# Design review: a minibinder against a DUF2505 protein

The starting design was a 66-residue, three-helix minibinder directed at a DUF2505 domain-containing protein from Propionibacteriaceae. All structures and binding effects described here came from computation, not measurement.

Target sequence: MKLDYVHTYAATPEQVVALMRTPEFLDDVAKHAGAVAHTVDVSDEATKLGMTLKVPASLTKFVGQTMRIDQIFRFQAAGADGTVPGTVEVDVPGMPVEVNAAAQLRPEGETTRGLYSGELRVRIPLVGKKVEAQVEPFITDAFDGLERRAADWLAR

Starting design: SPMSPSMKISSALGMTVDELRDIAMSAVAILVLIFRALGGGKGPSDDQIERAMDRVTETVEDVKNN

Folding the sequences together gives this model.
């Protein structure tokens, strides 16, 4: 299933990248997600945010009481026009689900327009596309959450 | 005796309809959690989750019956 998304950040692309490398911001993201545990790993190559989340009661018999979800953000050097390319990947080890996107952080004066283009894949024979379709209504609300966390943080 | 089209497909994949349903529900659970994580804790409601589970169940049952 294709994912296309646009964020607006009240910061330059360099400042947005710096935010995504700030452990205290990533702690705030995990807190607002309701994570019962989380890990932050900021390296030159990537930012990794791992979260352990409680499974809704109706679904616990399929996956257990908690589940770990890993988010991986990668940003490259700015191009000549100041645009920062990157990638976003969400990984759940051993599970037939992938969420990934290419990102572009485009400068627009003192703000950034974040363009995200990617895929959500459910790799299950016969039914994967139907499962993707059942979750499609939730996608817009999900991607708005990260933009909202960034906006609140930057306004501090 | 010849297998129904649904049973042949399940046999060719090496899994039962019940196993297919469980994996599909596992994927729903994962996606719900991904969306709750990204949505700052405001993911799908319980009613939305149950509706998605019902629709996925119907999809798997359609494979069995078709």
């Amino acid at each position: 299933m294709k994912l296309d998304y646009v964020h607006t950040y009240a910061a330059t692309p360099e400042q947005v990248v710096a935010l995504m490398r700030t452990p205290e911001f990533l702690d705030d993201v995990a807190k607002h997600a309701g994570a019962v545990a989380h890990t932050v790993d900021v390296s030159d190559e990537a930012t990794k945010l791992g979260m352990t989340l409680k499974v809704p009661a109706s679904l616990t018999k399929f996956v257990g009481q908690t589940m770990r979800i890993d988010q991986i953000f990668r940003f490259q050097a700015a191009g000549a026009d100041g645009t920062v390319p990157g990638t976003v990947e969400v990984d759940v080890p051993g599970m037939p689900v992938e969420v990934n996107a290419a990102a572009q952080l485009r400068p627009e004066g003192e703000t950034t327009r974040g363009l995200y283009s990617g895929e959500l894949r459910v790799r299950i024979p016969l039914v994967g596309k139907k499962v993707e379709a059942q979750v499609e209504p939730f996608i817009t609300d999900a991607f708005d959450g990260l933009e909202r966390r960034a906006a609140d943080w930057l306004a501090r | 005796s010849p297998m129904s089209p649904s049973m042949k497909i399940s046999s060719a994949l090496g899994m039962t309809v019940d196993e297919l349903r469980d994996i599909a529900m596992s994927a729903v659970a994962i996606l719900v959690l991904i969306f709750r994580a990204l949505g700052g804790g405001k993911g799908p409601s319980d009613d939305q989750i149950e509706r998605a589970m019902d629709r996925v169940t119907e999809t798997v049952e359609d494979v069995k019956n078709n």

Helix 2 of the binder lay along a broad hydrophobic surface. Its Ile30, Leu31, Leu33 and Ile34 rested mainly on the target's strands, while its Phe35 reached the target's Val135, Phe138 and Ile139. Helix 3 ran alongside, touching the target's loop around Leu59 and the helical stretch from Lys130 to Phe138. Helix 1 met the target at the loop bearing Pro125 and Leu126.

## Helix 1 and the target's Leu126 loop

The first mutant introduced valine in place of the binder's Ile9, and the result was no real shift in predicted binding. Isoleucine had leaned on the target's Leu126, whereas the shorter valine made no lasting contact. That contact apparently contributed little, and the starting design remained the running best.

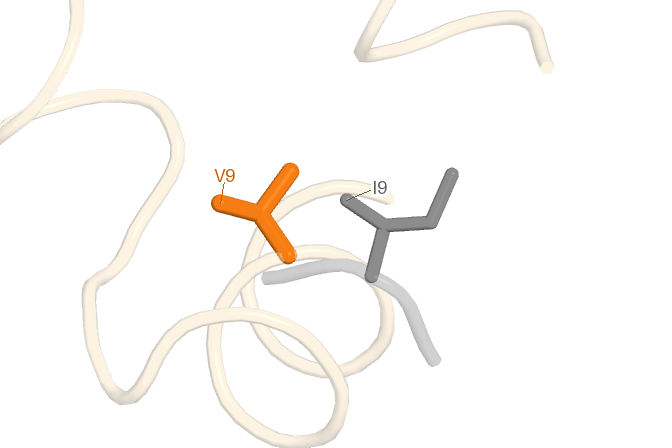
Valine in place of Ile9, with the old binder overlaid on the new pose, the old side chain gray and the new one orange; target residues, blue in close-ups, are too distant to appear here. These views use one predicted model apiece and draw its polar contacts as dashes; only those that persist from model to model count as bonds in the text.

With lysine in place of Ile9, the modelled grip was about as tight as before. Lysine also lost touch with the target's Leu126 and found no other partner, suggesting that this position could tolerate even a charge. Ile9 was kept.

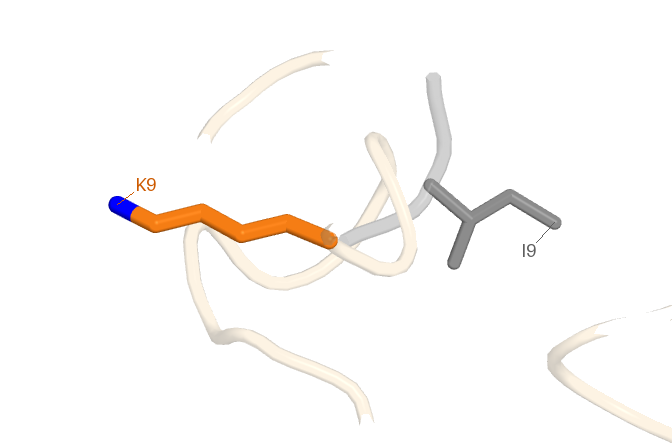
Lysine in place of Ile9, with the old binder overlaid on the new pose and no target residue near enough to draw.

## The C-terminal end of helix 2

For asparagine in place of the binder's Gly39, the computed call was better. Glycine had only grazed the target around Asp141 and Arg148. Asparagine hydrogen-bonded to the backbone of the target's Asp144, and its own backbone bonded to Arg148. Next door, the binder's Leu38 gained packing on the target's Phe143 and a backbone bond with Gly145, although the binder's Phe35 left the target's Val135. A small amide plausibly suited this stretch of accessible backbone, and Asn39 was carried forward.

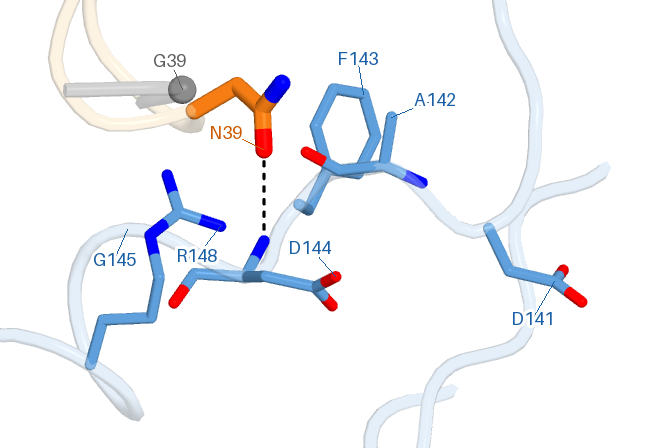
Asparagine in place of Gly39, beside the target's Asp141 through Gly145 and Arg148.

With leucine in place of Ala37, the binder was predicted to underperform the running best. Alanine had sat lightly against the target's Ala33, Met51, Leu53 and Gln71. Leucine pressed on Met51 and Gln71, but the binder's Ile34 came off the target's Ile69. The added bulk may have propped the helix away from the strands, and Ala37 stayed.

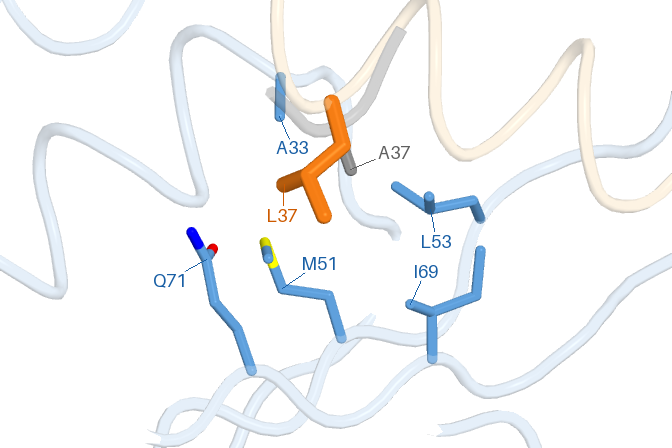
Leucine in place of Ala37, with the target's Ala33, Met51, Leu53, Ile69 and Gln71.

Glycine in place of Ala37 was neutral for modelled binding. It still brushed the target's Ala33, Met51 and Leu53, giving up only a faint contact with Gln71. Smallness seemed to matter more here than alanine's methyl group did. The running best was unchanged.

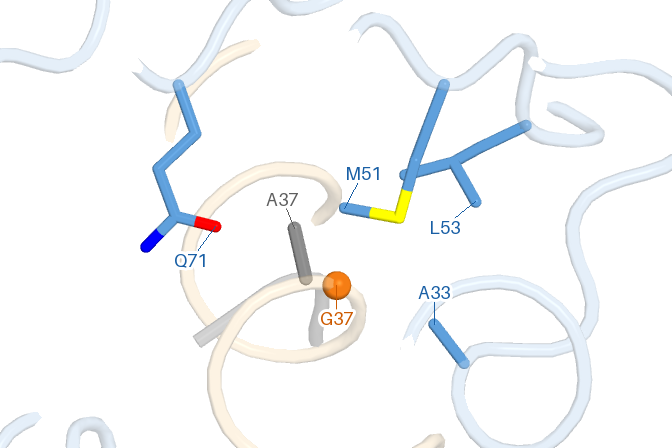
Glycine in place of Ala37, with the target's Ala33, Met51, Leu53 and Gln71.

The mutant with leucine in place of Asn39 was expected to bind far less strongly. Leucine lay against the target's Leu146, but the hydrogen bonds to Asp144 and Arg148 disappeared, and the binder's Leu38 lost its hold on the target's Phe143 and Gly145. A bulky nonpolar group probably disturbed the close approach of the two backbones. Asn39 was retained.

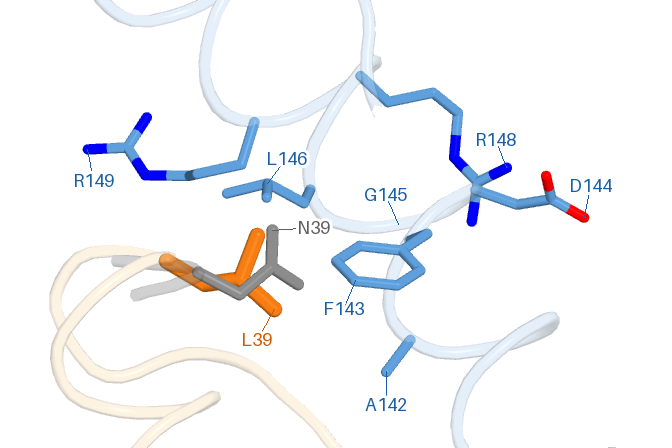
Leucine in place of Asn39, near the target's Ala142 through Leu146, Arg148 and Arg149.

Introducing tyrosine in place of the binder's Phe35 brought a predicted decline in binding. Phenylalanine had nestled among the target's Phe138, Ile139 and Ala142, while tyrosine shifted to Asp141 and Ala142. The binder's Leu31 and Leu38 gained some packing, but its Ser26, Leu38 and Asn39 lost hydrogen bonds to the target's Phe62, Gly145 and Arg148, respectively. The hydroxyl likely fitted this nonpolar site poorly and unsettled the helix, and Phe35 stayed.

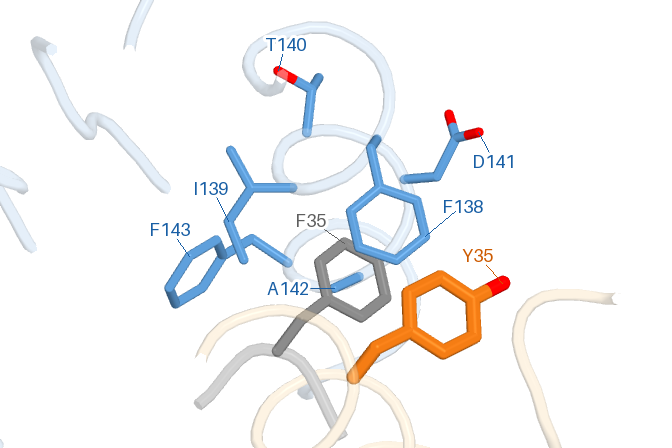
Tyrosine in place of Phe35, against the target's Phe138 through Phe143.

With glutamine in place of the binder's Leu38, the predicted grip was neither tighter nor looser. Leucine had touched the target's Val90 and Phe143. Glutamine kept Phe143 and the backbone bond with Gly145, adding a hydrogen bond to Gln71 and a backbone bond with Asp144. These gains may have been offset by lost packing, including that of the binder's Ile34 and Ala52 on the target's Ile69 and Phe138. Leu38 was kept.

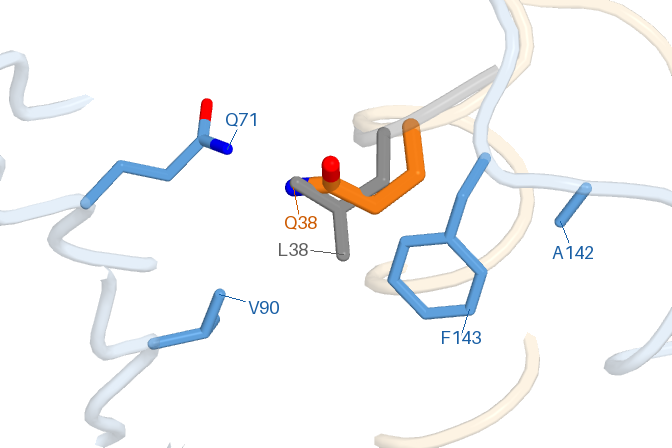
Glutamine in place of Leu38, with the target's Gln71, Val90, Ala142 and Phe143.

## Helices 2 and 3 along the target's helices and strands

For aspartate in place of the binder's Thr59, the computed verdict was better. Threonine had rested on the target's Val127 and Lys130. Aspartate gave up Val127, stayed against Lys130 and hydrogen-bonded to Gln134, while the binder's Asn39 gained a backbone bond with the target's Ala142. A carboxylate is a good hydrogen-bond acceptor, and the nearby lysine may also have favored its charge. Asp59 joined Asn39 in the running best.

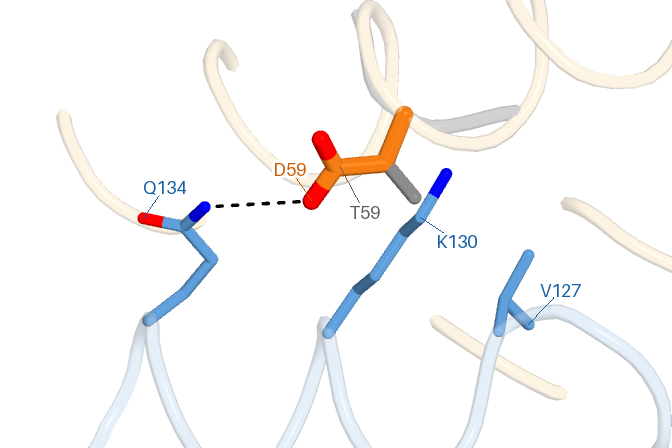
Aspartate in place of Thr59, with the target's Val127, Lys130 and Gln134.

With tryptophan in place of Leu31, the binder fell far below the running best in predicted binding. Leucine had fitted among the target's Val97, Leu120 and Val135. Tryptophan left Val97, kept the others and reached Met1 and Ile139, and the binder's Val32 picked up the target's Pro56. Despite the added contacts, the large, rigid ring was probably too much for this central site. Leu31 stayed.

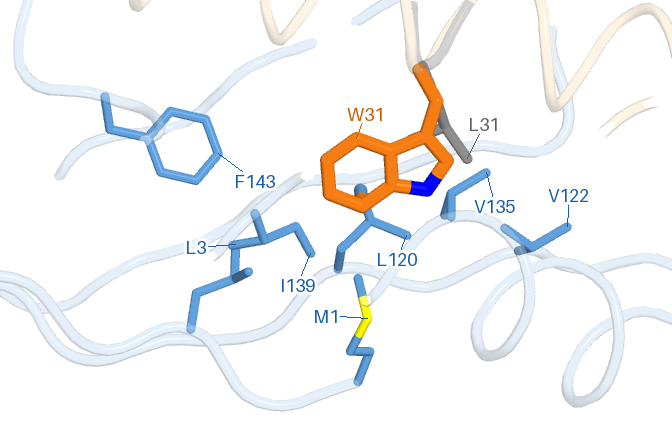
Tryptophan in place of Leu31, among target residues including Met1, Leu120, Val135 and Ile139.

Alanine in place of the binder's Asp59 hurt modelled binding. It still touched the target's Lys130 but could not hydrogen-bond to Gln134, and farther off the binder's Leu38 lost contact with the target's Gln71. Together with the threonine comparison, this pointed to the carboxylate as the useful feature, without separating its bond from its charge. Asp59 was retained.

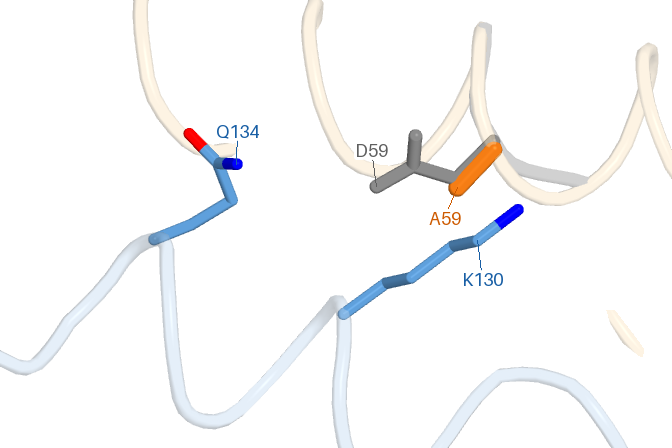
Alanine in place of Asp59, with the target's Lys130 and Gln134.

The mutant with valine in place of Leu38 was expected to bind about as strongly. Valine no longer reached the target's Gln71 or Val90, yet it preserved the packing on Phe143 and the backbone bond with Gly145. Nearby, the binder's Phe35 and Asn39 lost interactions with the target's Ala142, and Asn39 bonded to the target's Asp144. Leucine, glutamine and valine all kept Phe143 and Gly145 engaged, which may explain their similar standing. Leu38 remained.

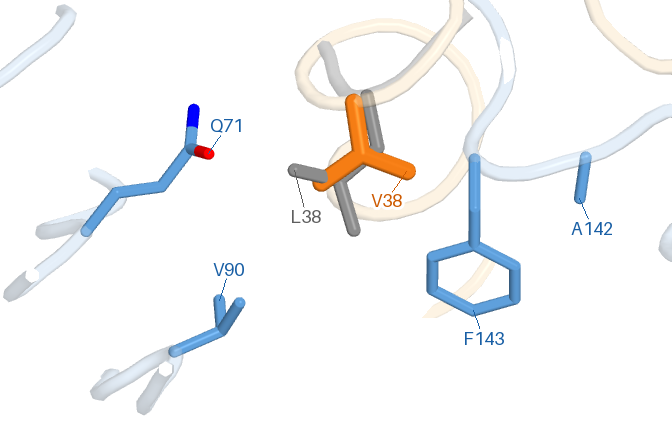
Valine in place of Leu38, with the target's Gln71, Val90, Ala142 and Phe143.

Introducing methionine in place of the binder's Val28 produced a steep decline in predicted binding. Valine had skimmed the target's Leu59 and Val131, and methionine was just as lightly engaged with Val131, Gln134 and Val135. The binder's Leu38 lost the target's Val90, while its Asn39 gained a bond to the target's Gly145 backbone. These modest changes did not explain so large a drop. Val28 stayed.

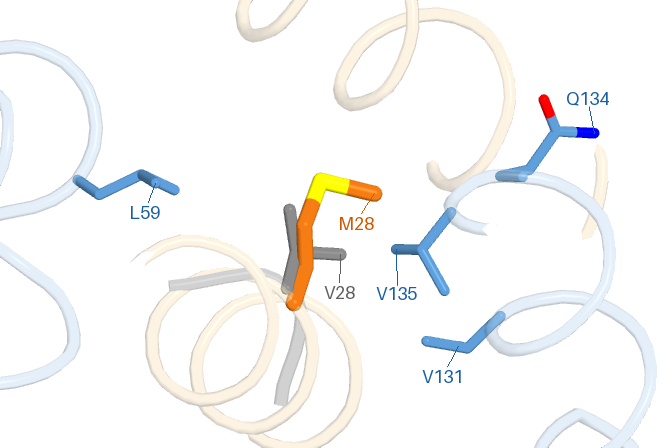
Methionine in place of Val28, with the target's Leu59, Val131, Gln134 and Val135.

With glycine back in place of the binder's Asn39, the computed grip was much the same as before. Asparagine's bonds to the target's Asp141, Ala142 and Arg148 gave way to a backbone bond with Leu146. The binder's Leu38 and Gly41 lost interactions, but its Ile34, Arg36 and Ala37 gained contacts with the target's Val92, Lys54 and Met51, respectively. That resettling may have compensated, so asparagine's earlier advantage seemed to depend on context. Asn39 stayed in the running best.

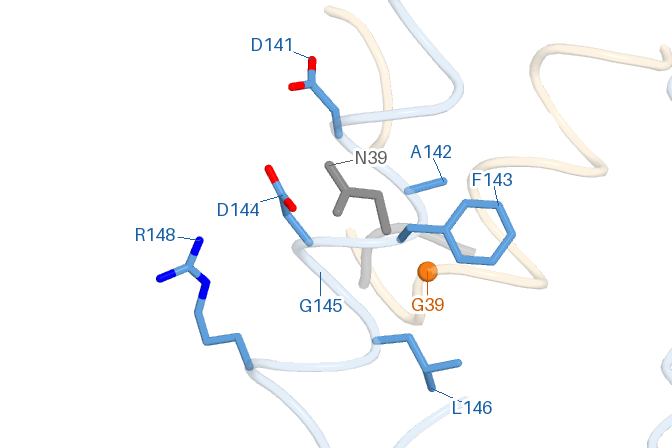
Glycine in place of Asn39, beside the target's Asp141 through Leu146 and Arg148.

## The flanking loops and the central surface

For leucine in place of the binder's Ser10, the predicted call was better. Serine had made no lasting contact, whereas leucine settled on the target's Leu126, as did the binder's Ser6. At the end of helix 2, Phe35 and Asn39 lost contact with the target's Ala142, and Asn39 bonded to the target's Asp144 backbone. Fuller cover of the hydrophobic loop was the likeliest source of the gain. Leu10 was carried forward with Asn39 and Asp59.

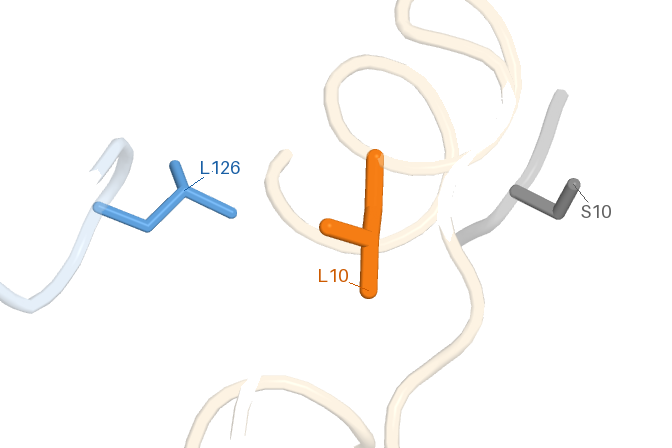
Leucine in place of Ser10, beside the target's Leu126, with the old binder overlaid on the new pose.

With valine in place of Leu31, the binder roughly matched the running best in modelled binding. Valine held the target's Leu120 and Val135 but not Val97. The binder's Leu33 gained the target's Ile69, and its Phe35 traded the target's Val135 for Met1. The site appeared to accommodate a smaller aliphatic group much more readily than tryptophan. Leu31 was kept.

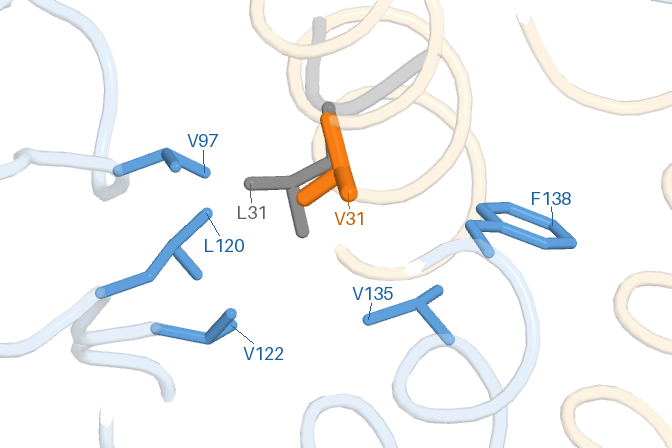
Valine in place of Leu31, with the target's Val97, Leu120, Val122, Val135 and Phe138.

Glutamine in place of the binder's Met53 was neutral for predicted binding. Methionine had lain against the target's Ser58 and Leu59. Glutamine maintained the Leu59 contact and hydrogen-bonded to both the side chain and backbone of Ser58. Those bonds may only have repaid the cost of taking an amide out of water. Met53 remained.

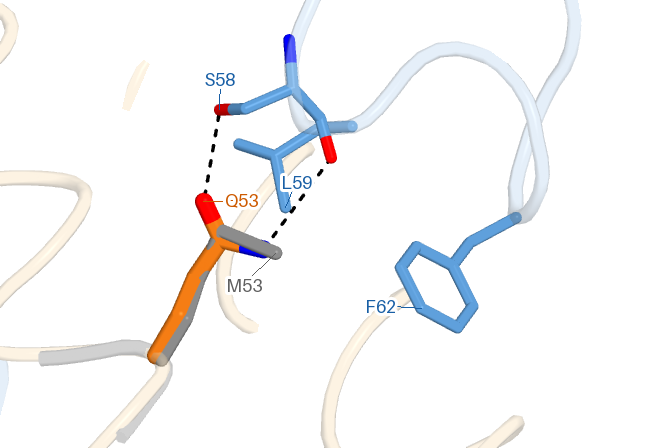
Glutamine in place of Met53, with the target's Ser58, Leu59 and Phe62.

With tryptophan in place of the binder's Val60, the modelled grip was looser than before. Valine had scarcely reached the target's Val127, while tryptophan lay against both Val127 and Lys130. In helix 2, Leu20 gained the target's Leu126, but Ala29 came away from the target's Leu59 and Val63, and Val28 moved from the target's Leu59 to Val131 and Val135. The ring may have tilted the binder toward one side of the site at the other's expense. Val60 stayed.

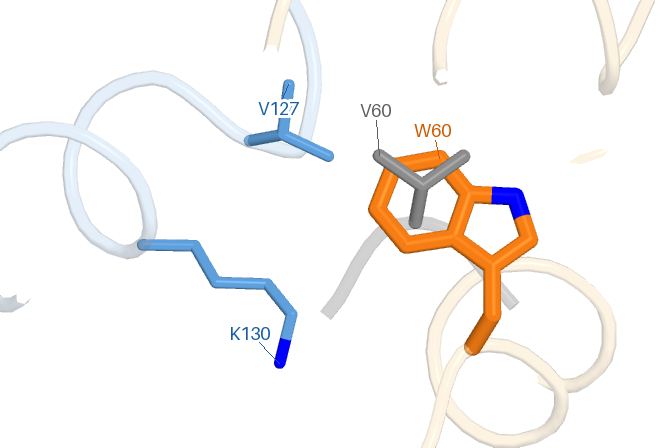
Tryptophan in place of Val60, beside the target's Val127 and Lys130, with the old binder overlaid on the new pose.

Introducing phenylalanine in place of the binder's Arg36 gave no appreciable shift in predicted binding. Arginine had just brushed the target's Pro56, and phenylalanine made only glancing contact with Pro56 and Ala33. The binder's Leu33 gained the target's Ile69, while its Val28 lost the target's Leu59. Neither side chain seemed engaged enough to matter, and Arg36 was kept.

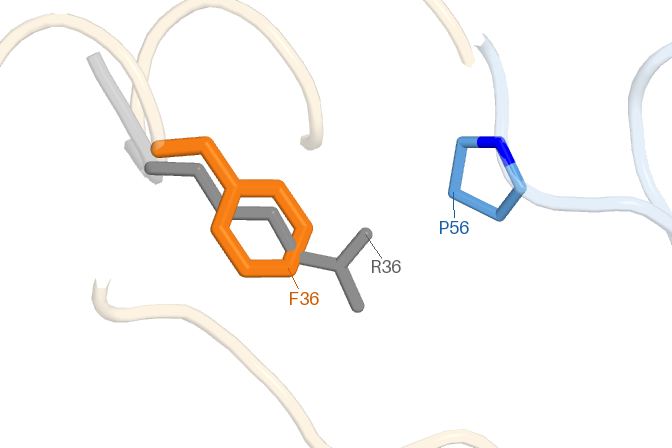
Phenylalanine in place of Arg36, beside the target's Pro56.

## The interface as a whole

The best design overall carried leucine in place of Ser10, asparagine in place of Gly39 and aspartate in place of Thr59. It ranked far above the starting design in predicted binding, and its interface was modelled with confidence.

Final design: SPMSPSMKILSALGMTVDELRDIAMSAVAILVLIFRALNGGKGPSDDQIERAMDRVTEDVEDVKNN

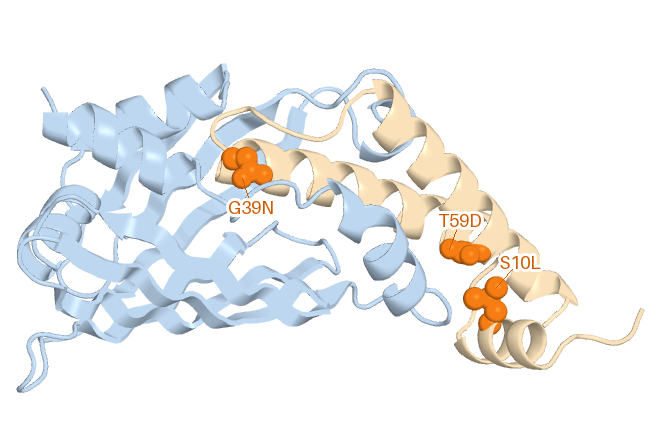
The whole final complex, with the target pale blue, the binder pale orange and the replaced side chains Leu10, Asn39 and Asp59 as orange spheres.

The predictions favored a hydrophobic face on helix 2, with the binder's Ile30, Leu31, Leu33 and Ile34 against the target's strands and its Phe35 beside the target's Phe138 and Ile139. Of these, only positions 31 and 35 were varied: leucine or valine suited the former, and phenylalanine beat tyrosine at the latter. Around that core, they favored leucine at binder position 10 to cover the target's Leu126, and aspartate at position 59 to meet the target's Lys130 and Gln134. At binder position 39, asparagine could bond to the target's backbone, though glycine did about as well once Asp59 was present.

Binder positions 9, 36, 38 and 53 accepted the replacements tried with no clear predicted gain or loss. What the predictions disfavored was mostly added bulk: above all methionine at 28, tryptophan at 31 and nonpolar leucine at 39, and also tyrosine at 35, leucine at 37 and tryptophan at 60. They favored keeping valine at 28 and 60 and alanine or glycine at 37, even where a larger side chain would touch more of the target.